# Side-chain replacements in a minibinder against a bacterial reverse transcriptase-like protein

The target was a reverse transcriptase-like protein from bacteria, possibly a single domain of it.

Target sequence: MTQLLIHTDGASRGNPGQAAYSFLVRKAGSIIKEDAGKLGIMTNNQAEYTALVHALEFALNTHPDADVIIHSDSELMVKQVQGEYKVKSEELKPLCFEARELISKMKGSVRLVHVRREQNKDADQLCNDALDDLR

Starting binder sequence: NYIPRPTFRAMSKIYSGVLAAKTREELVELRKEALGSKLFNDAIKKFFVDRIPLRMRQVAEAAAQ

Predicted complex (target, then binder):
């Protein structure tokens, strides 16, 4: 029985602005993956979606049978991917499509959970570290 | 429905091909298909243009193993 606990974050300095993604993966209480990177210029929402996609790609490629819980402080993204909020932005539609396609390819369950920013500090720090390396 | 059904089906076909591709040449052809699509607006074309190079990197790394 494999469960992955994932935290994602996307950030930009400006909206749009220089952006980064991060995610952390915990398995049985241990961090098994930390990833972060720069994304070029995009909006905050685009960066949040891109972080989700990176995390889902990791899960699909390494633990396709796992049950996954993904924590994000982006309420908009969580509710759009879950189908509760409509996606009207033409730039976000293909990102939401991509997230849903990756989720559909997982053999285990995938749950998205909205958390407060204070509950997402480790992912936030990884994003900021990635952005600061460009300065 | 946030993407018209014919557009969604075309996106899903190309995206599934991107995930399954094992060679750079396959990804070059998928990029041509996405850019030539009459069903895709500029945002969808940009999405594939941005995504396919990332997959090319993954395929190149896997081939080096």
């Amino acid at each position: 029985m494999t469960q992955l606990l994932i935290h994602t974050d996307g950030a930009s300095r400006g909206n749009p602005g220089q952006a980064a993604y991060s995610f952390l993966v915990r398995k049985a209480g241990s961090i098994i993956k930390e990833d972060a990177g720069k994304l070029g210029i995009m909006t905050n929402n685009q960066a949040e979606y891109t972080a989700l996609v990176h995390a889902l790609e990791f899960a699909l490629n390494t633990h396709p049978d796992a049950d996954v819980i993904i924590h994000s402080d982006s309420e908009l993204m969580v509710k759009q991917v879950q189908g509760e909020y409509k996606v009207k932005s033409e730039e976000l539609k293909p990102l939401c499509f991509e997230a849903r396609e990756l989720i559909s390819k997982m053999k285990g369950s995938v749950r998205l959970v909205h958390v407060r920013r204070e509950q997402n500090k480790d992912a936030d720090q990884l994003c900021n570290d990635a952005l600061d390396d460009l300065r | 429905n946030y993407i018209p059904r014919p557009t969604f089906r075309a996106m899903s076909k190309i995206y599934s091909g991107v995930l399954a591709a094992k060679t750079r040449e396959e990804l070059v052809e998928l990029r041509k298909e996405a850019l030539g699509s009459k069903l895709f607006n500029d945002a969808i074309k940009k999405f594939f243009v941005d995504r396919i190079p990332l997959r090319m990197r993954q395929v190149a790394e896997a081939a080096a193993q």

All structures and binding effects described here were predicted by computation, and none was measured.

## Tyr15Ser, Leu19Asp and Phe47Tyr

With Tyr15Ser, Leu19Asp and Phe47Tyr in the binder, predicted affinity fell far below that of the starting design. Tyr15, on the binder's first helix, had lain against target Phe97, Glu98, Glu101 and Leu102 and hydrogen-bonded to Glu98. Binder Leu19 had touched target Lys105, and Phe47, on the binder's third helix, had covered target Pro94 and Glu98.

The variant could not be placed reliably on the target, so its contacts were unknown. Serine cannot fill the space of an aromatic ring, which may have contributed. The starting design remained the running best.

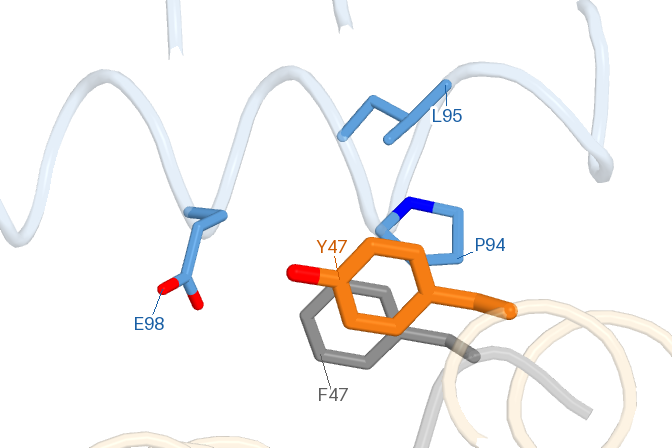
Phe47Tyr beside target Pro94, Leu95 and Glu98, with the old side chain gray, the new one orange and the target's residues blue. In every panel, a dashed line is a polar contact in that particular model; some don't hold up in repeat predictions, and the text doesn't count them.

## Phe8Met, Met11Trp and Ala43Pro

Phe8Met, Met11Trp and Ala43Pro were together predicted to weaken binding greatly. Binder Phe8 and Met11 had both met target Phe97, with Met11 also reaching target Pro94, while binder Ala43 had rested against target Glu90. No dependable bound structure emerged. Tryptophan may have been too bulky to stand in for flexible methionine, and proline may have disturbed the third helix.

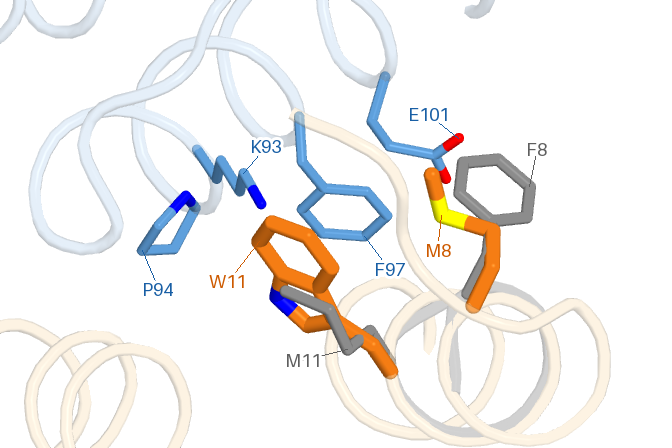
Met11Trp and Phe8Met, overlaid on the earlier design's pose, near target Pro94, Phe97 and Glu101.

## Tyr2Leu, Met11Gln and Tyr15Trp

For the variant carrying Tyr2Leu, Met11Gln and Tyr15Trp, predicted affinity fell steeply. Tyr2, in the binder's opening loop, had lain along target Lys93, Phe97 and Arg100, with a backbone hydrogen bond to Lys93 and another hydrogen bond to Arg100. The new arrangement was uncertain, but every replacement altered a neighbor of target Phe97, so the fit around that ring may have suffered.

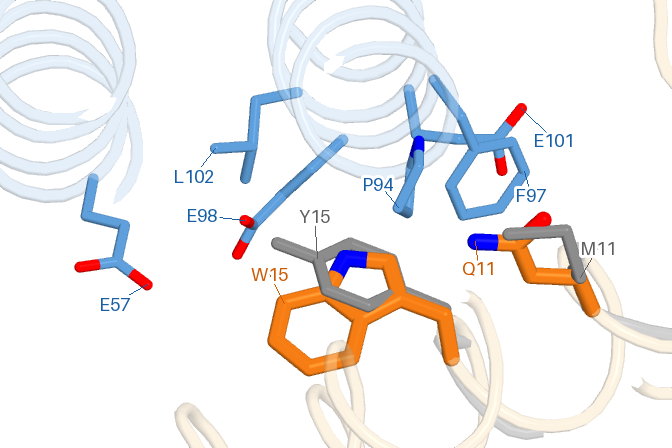
Tyr15Trp and Met11Gln, superimposed on the earlier design's pose, with target Pro94, Phe97, Glu98 and Glu101.

## Ile3Gln, Leu19Met and Gln58Lys

Combining Ile3Gln, Leu19Met and Gln58Lys was predicted to weaken binding severely. Binder Ile3 and Leu19 had leaned against target Lys93 and Lys105 respectively, whereas binder Gln58 had no lasting partner. Lysine offers a hydrocarbon stem as well as a charge, and branched nonpolar side chains may have suited those stems. Without a trustworthy model of the complex, the cause stayed open.

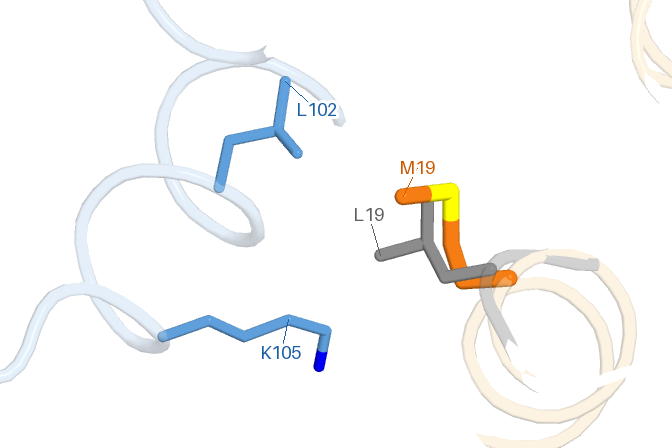
Leu19Met next to target Leu102 and Lys105.

## Ala43Arg, Phe47Tyr and Arg51Asn

After Ala43Arg, Phe47Tyr and Arg51Asn, all on the binder's third helix, predicted affinity fell sharply. Binder Arg51 had formed a salt bridge with target Glu98, which short, neutral asparagine cannot do. Arginine may also have crowded the spot beside target Glu90 where alanine had fitted. Both ideas were inferences, because the variant had no well-defined position on the target.

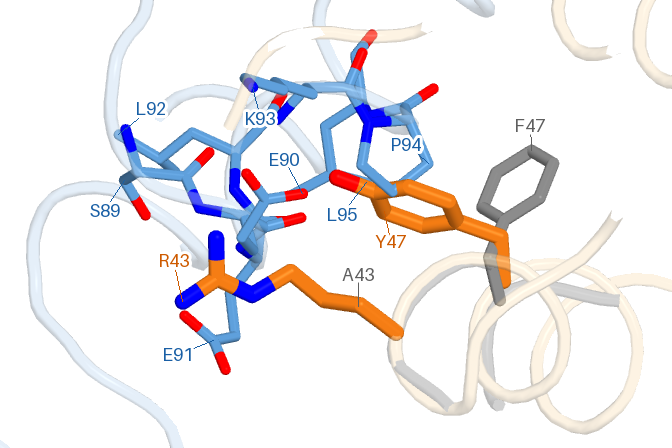
Phe47Tyr and Ala43Arg, overlaid on the earlier design's pose, near target Glu90, Glu91, Pro94 and Leu95.

## Ser12Ile, Tyr15Arg and Ser16Thr

The first-helix replacements Ser12Ile, Tyr15Arg and Ser16Thr were predicted to weaken binding by a wide margin. Binder Ser12 had touched target Phe97 and hydrogen-bonded to target Glu101, and binder Ser16 had hydrogen-bonded to target Lys105. The new contacts could not be established. Isoleucine lacks serine's hydroxyl, and arginine, though opposite in charge to the nearby glutamates, may have been a poor substitute for the tyrosine ring.

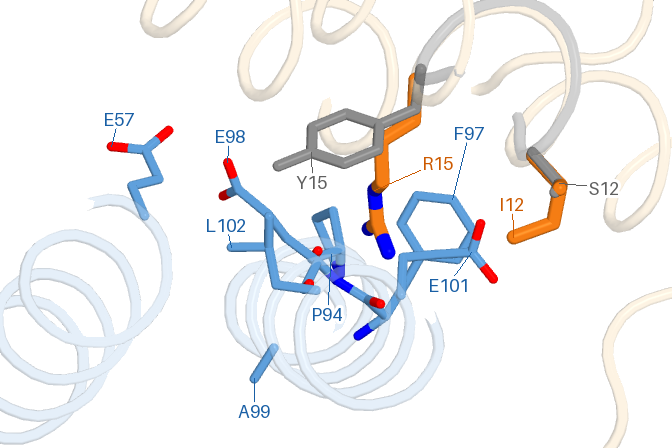
Tyr15Arg and Ser12Ile, set onto the earlier design's pose, with target Phe97, Glu98, Glu101 and Leu102.

## Tyr15Trp, Ser16Asp and Arg51Trp

Tyr15Trp, Ser16Asp and Arg51Trp brought a large fall in predicted affinity. Binder Tyr15 and Arg51 had both held target Glu98, through a hydroxyl and a positive charge respectively, and the tryptophans removed both groups. Aspartate could in principle pair with target Lys105, but the modelled complex was too uncertain to show whether it did.

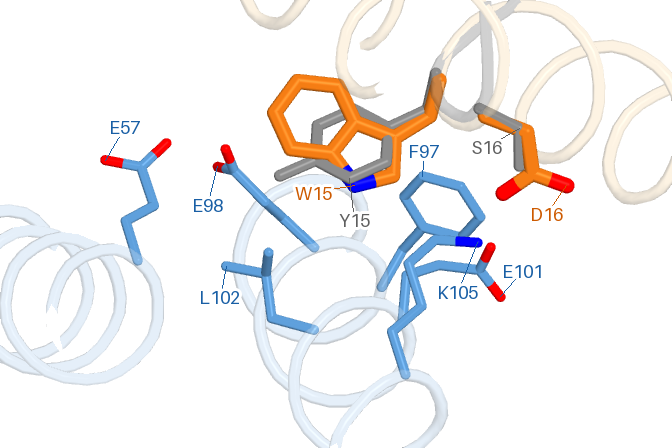
Tyr15Trp and Ser16Asp, overlaid on the earlier design's pose, beside target Phe97, Glu98, Glu101 and Lys105.

## Ile3Thr

Ile3Thr alone was predicted to weaken binding greatly. Isoleucine had rested on target Lys93, while the smaller, more polar threonine kept no consistent contact. Binder Tyr2 also lost its packing against target Arg100, and binder Met11 parted from target Pro94. This isolated replacement suggested that Ile3 helped position the opening loop and its surroundings.

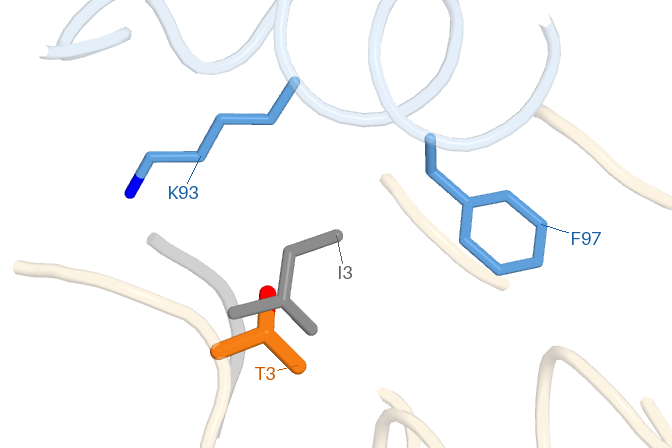
Ile3Thr with target Lys93 and Phe97.

## Arg51Lys

With Arg51Lys as the only replacement, predicted affinity rose. Arginine had lain against target Glu98 and formed a salt bridge with it, whereas lysine bridged to both Glu98 and Glu57 of the target. The gain probably came from placing a positive charge where both acidic side chains could share it. This variant became the running best.

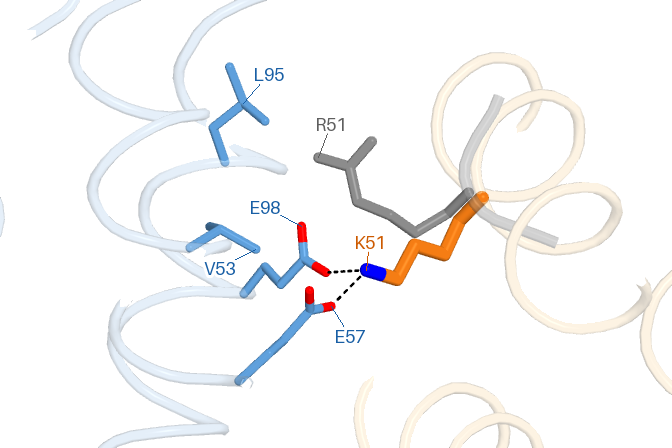
Arg51Lys among target Val53, Glu57, Leu95 and Glu98.

## Tyr2Arg, Tyr15Leu and Ser16Asn

Adding Tyr2Arg, Tyr15Leu and Ser16Asn made predicted affinity fall far below the new running best. In that design, binder Tyr2 had contacted target Val87, Cys96 and Arg100 and hydrogen-bonded to the backbone of target Phe97. Arginine found no stable partner there, perhaps repelled by the target's nearby positive charges.

Binder Leu15 still touched target Phe97, Glu98 and Glu101 but lost target Leu102 and the hydrogen bond to Glu98. Binder Asn16 preserved the bond to target Lys105, making the missing tyrosines the likelier causes.

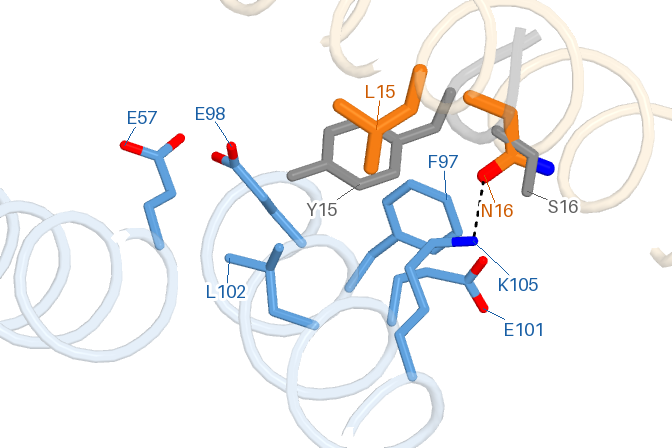
Tyr15Leu and Ser16Asn facing target Phe97, Glu98, Glu101, Leu102 and Lys105.

## Tyr2Phe, Ser16Thr and Phe47His

Tyr2Phe, Ser16Thr and Phe47His left predicted affinity about unchanged. Binder Phe2 nestled among target Lys93, Cys96, Phe97 and Arg100, with a backbone hydrogen bond to Lys93, and binder Thr16 kept the bond to target Lys105. Binder His47 gave up target Phe97 but gained target Leu95 and a hydrogen bond to Glu98. Gains and losses may have balanced, and none of these replacements was carried forward from this variant.

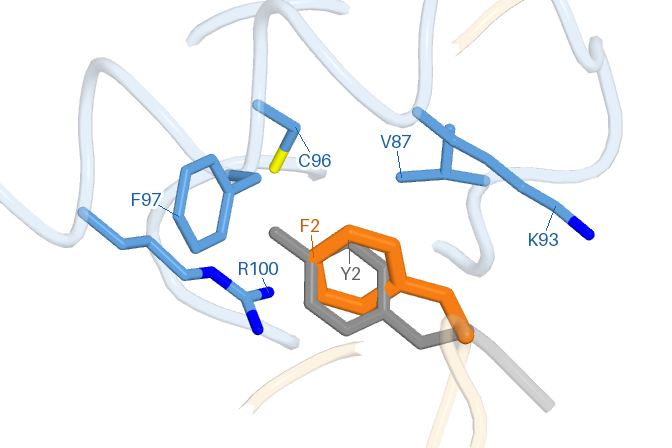
Tyr2Phe with target Val87, Lys93, Cys96, Phe97 and Arg100.

## Tyr2Phe, Phe47Trp and Leu54Arg

Tyr2Phe, Phe47Trp and Leu54Arg were predicted to strengthen binding. Binder Phe2 met target Val87, Lys93, Cys96 and Phe97 and made a backbone hydrogen bond to Lys93. Binder Trp47 retained the old ring's contacts with target Pro94, Phe97 and Glu98 and added a hydrogen bond to Glu98, which a phenylalanine side chain cannot donate.

Binder Leu54 had made no regular contact, but arginine reached target His54, touching and hydrogen-bonding to it, and formed a salt bridge with target Glu57. The wider interface plausibly helped, though no replacement could be credited alone. All three passed into the running best.

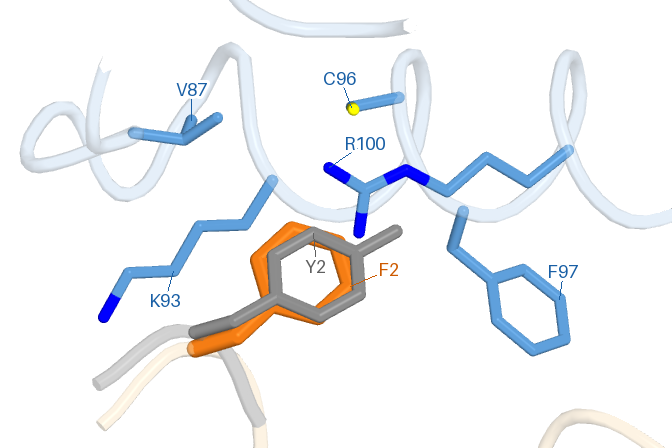
Tyr2Phe shown against target Val87, Lys93, Cys96 and Phe97.

## Ser16Asp, Lys51Arg and Pro53Ala

When Ser16Asp, Lys51Arg and Pro53Ala were added, predicted affinity rose. Binder Ser16 had by then only grazed target Lys105, and aspartate formed a salt bridge with it, despite sitting near the like charge of target Glu101. The restored binder Arg51 kept both bridges to target Glu57 and Glu98, suggesting that either basic residue could serve in this setting.

Neither proline nor alanine at binder position 53 engaged the target, although removing a proline may have steadied the third helix. The separate effects were unresolved, and the whole variant became the running best.

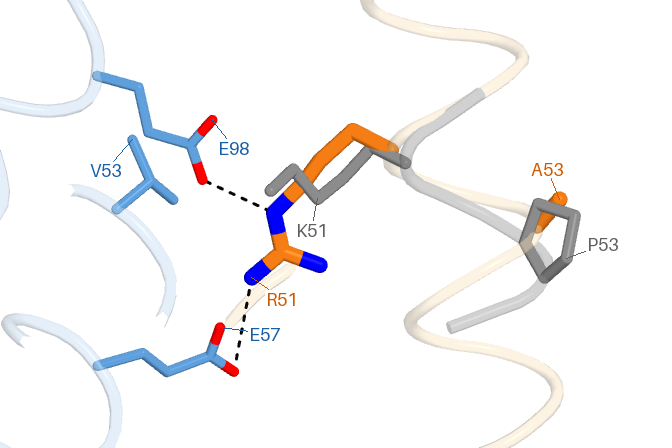
Lys51Arg and Pro53Ala with target Val53, Glu57 and Glu98.

## Asn1Asp, Met11Phe and Arg54Tyr

The combination of Asn1Asp, Met11Phe and Arg54Tyr was predicted to weaken binding substantially. Binder Asp1 gained a salt bridge with target Arg100, and binder Phe11 touched target Glu98 as well as Pro94 and Phe97. However, binder Tyr54 lost arginine's hold on target His54 and Glu57, and binder Phe2 came away from target Val87 and Lys93. The new contacts apparently did not repay those losses.

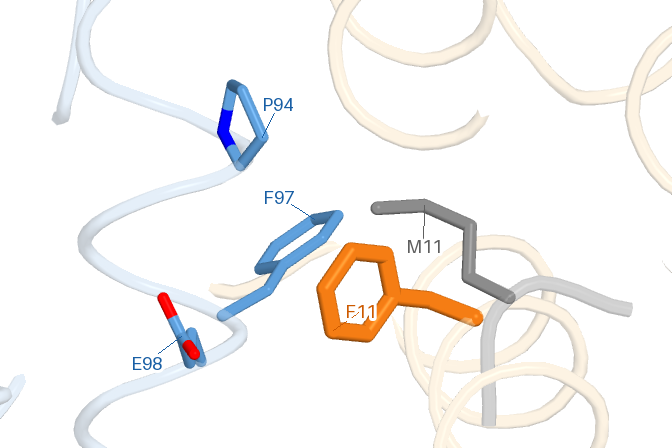
Met11Phe beside target Pro94, Phe97 and Glu98.

## Met11Leu, Ser12Asn and Trp47Leu

With Met11Leu, Ser12Asn and Trp47Leu, predicted affinity fell a long way. Binder Leu11 no longer reached target Pro94, and binder Asn12 kept the hydrogen bond to target Glu101 but left Phe97. Binder Leu47 lost both target Phe97 and the hydrogen bond to Glu98. Some contacts formed elsewhere, but the opening loop loosened at target Val87 and Lys93. Thinner coverage of the target's central nonpolar patch was a plausible cause.

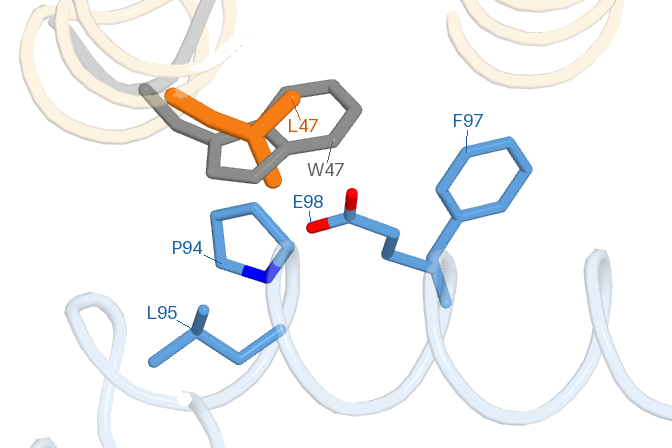
Trp47Leu near target Pro94, Leu95, Phe97 and Glu98.

## Met11Lys, Ala43Lys and Gln58Phe

Met11Lys, Ala43Lys and Gln58Phe were predicted to weaken binding drastically. In the running best, binder Gln58 had hydrogen-bonded to target Glu57, which a phenyl ring cannot do. Lysine at binder position 11 would put a charge against nonpolar target Pro94 and Phe97, possibly outweighing any attraction between binder Lys43 and target Glu90. No reliable bound arrangement was available to check this.

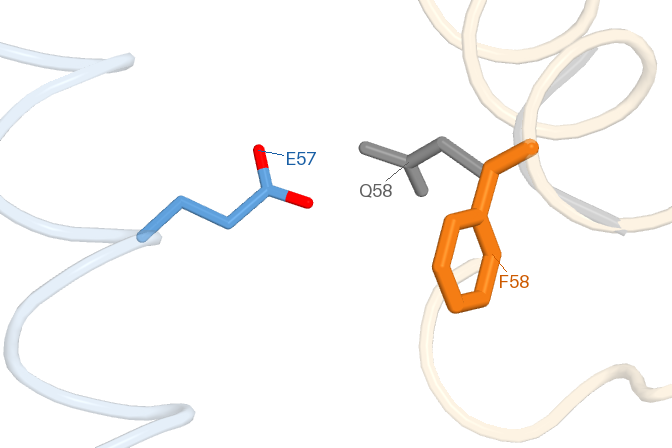
Gln58Phe, superimposed on the earlier design's pose, with target Glu57.

## Ile3Gln, Tyr15Lys and Trp47Tyr

Following Ile3Gln, Tyr15Lys and Trp47Tyr, predicted affinity fell heavily. Binder Ile3, already sensitive when replaced alone, had touched target Lys93, while binder Tyr15 and Trp47 had each contacted target Phe97 and hydrogen-bonded to Glu98. The variant's placement was unclear, so disruption of the loop, the aromatic center or both could have been responsible.

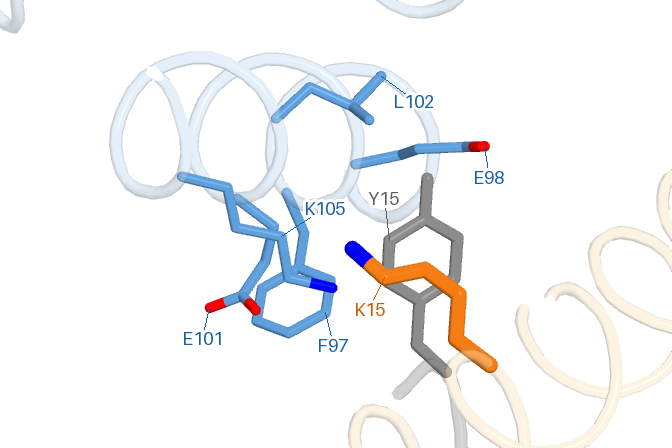
Tyr15Lys alongside target Phe97, Glu98, Glu101 and Leu102.

## Met11Ile, Arg51Tyr and Arg54Pro

Together, Met11Ile, Arg51Tyr and Arg54Pro were predicted to weaken binding greatly. The binder's arginines had supplied the salt bridges to target Glu57 and Glu98, and both charges were removed. Proline may also have bent the third helix, and branched isoleucine may have fitted poorly against target Pro94 and Phe97. The complex could not be modelled with confidence, and the running best stood.

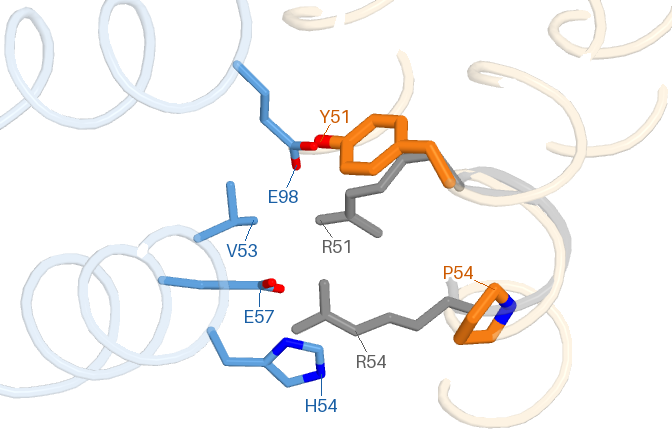
Arg51Tyr and Arg54Pro, overlaid on the earlier design's pose, near target His54, Glu57 and Glu98.

## The final design and what the predictions favored

The best design overall was the variant that added Ser16Asp, Lys51Arg and Pro53Ala. Its predicted affinity was far above that of the start, from which it differed by Tyr2Phe, Ser16Asp, Phe47Trp, Pro53Ala and Leu54Arg, position 51 having returned to arginine. Its interface was modelled with confidence.

Final binder sequence: NFIPRPTFRAMSKIYDGVLAAKTREELVELRKEALGSKLFNDAIKKWFVDRIARRMRQVAEAAAQ

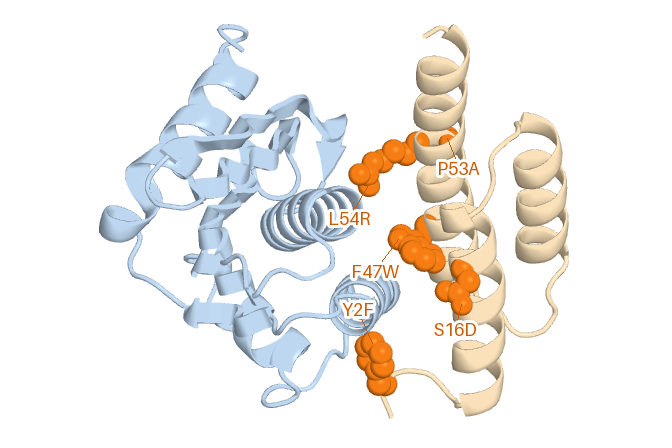
The whole final complex, with the target pale blue, the binder pale orange and side chains that differ from the start as orange spheres.

The predictions favored a binder that enclosed target Phe97 and the neighboring Pro94 with aromatic and nonpolar side chains. Binder Phe8, Met11, Tyr15 and Trp47 formed that center, and the last two also hydrogen-bonded to target Glu98. Small, polar Ser12 fitted among them and bonded to target Glu101. In the binder's opening loop, an aromatic ring at position 2 and isoleucine at position 3 suited the surface around target Lys93.

Around this center, the predictions favored complementary charges: lysine or arginine at binder position 51 between target Glu57 and Glu98, arginine at 54 toward target His54 and Glu57, and aspartate at 16 toward target Lys105. At the edges, binder Leu19 met target Lys105, binder Asn41 and Ala43 met target Glu90, and binder Gln58 bonded to target Glu57.

The clearest replacement to avoid was Ile3Thr, which lowered predicted affinity by itself. The predictions also disfavored every variant that replaced binder Met11, Tyr15 or Ala43, removed the ring at position 2, put tyrosine or leucine at 47, or took the positive charge from 51 or 54. Those changes always came with others, as did all five retained replacements, so the evidence was firmer for the combinations than for any single position.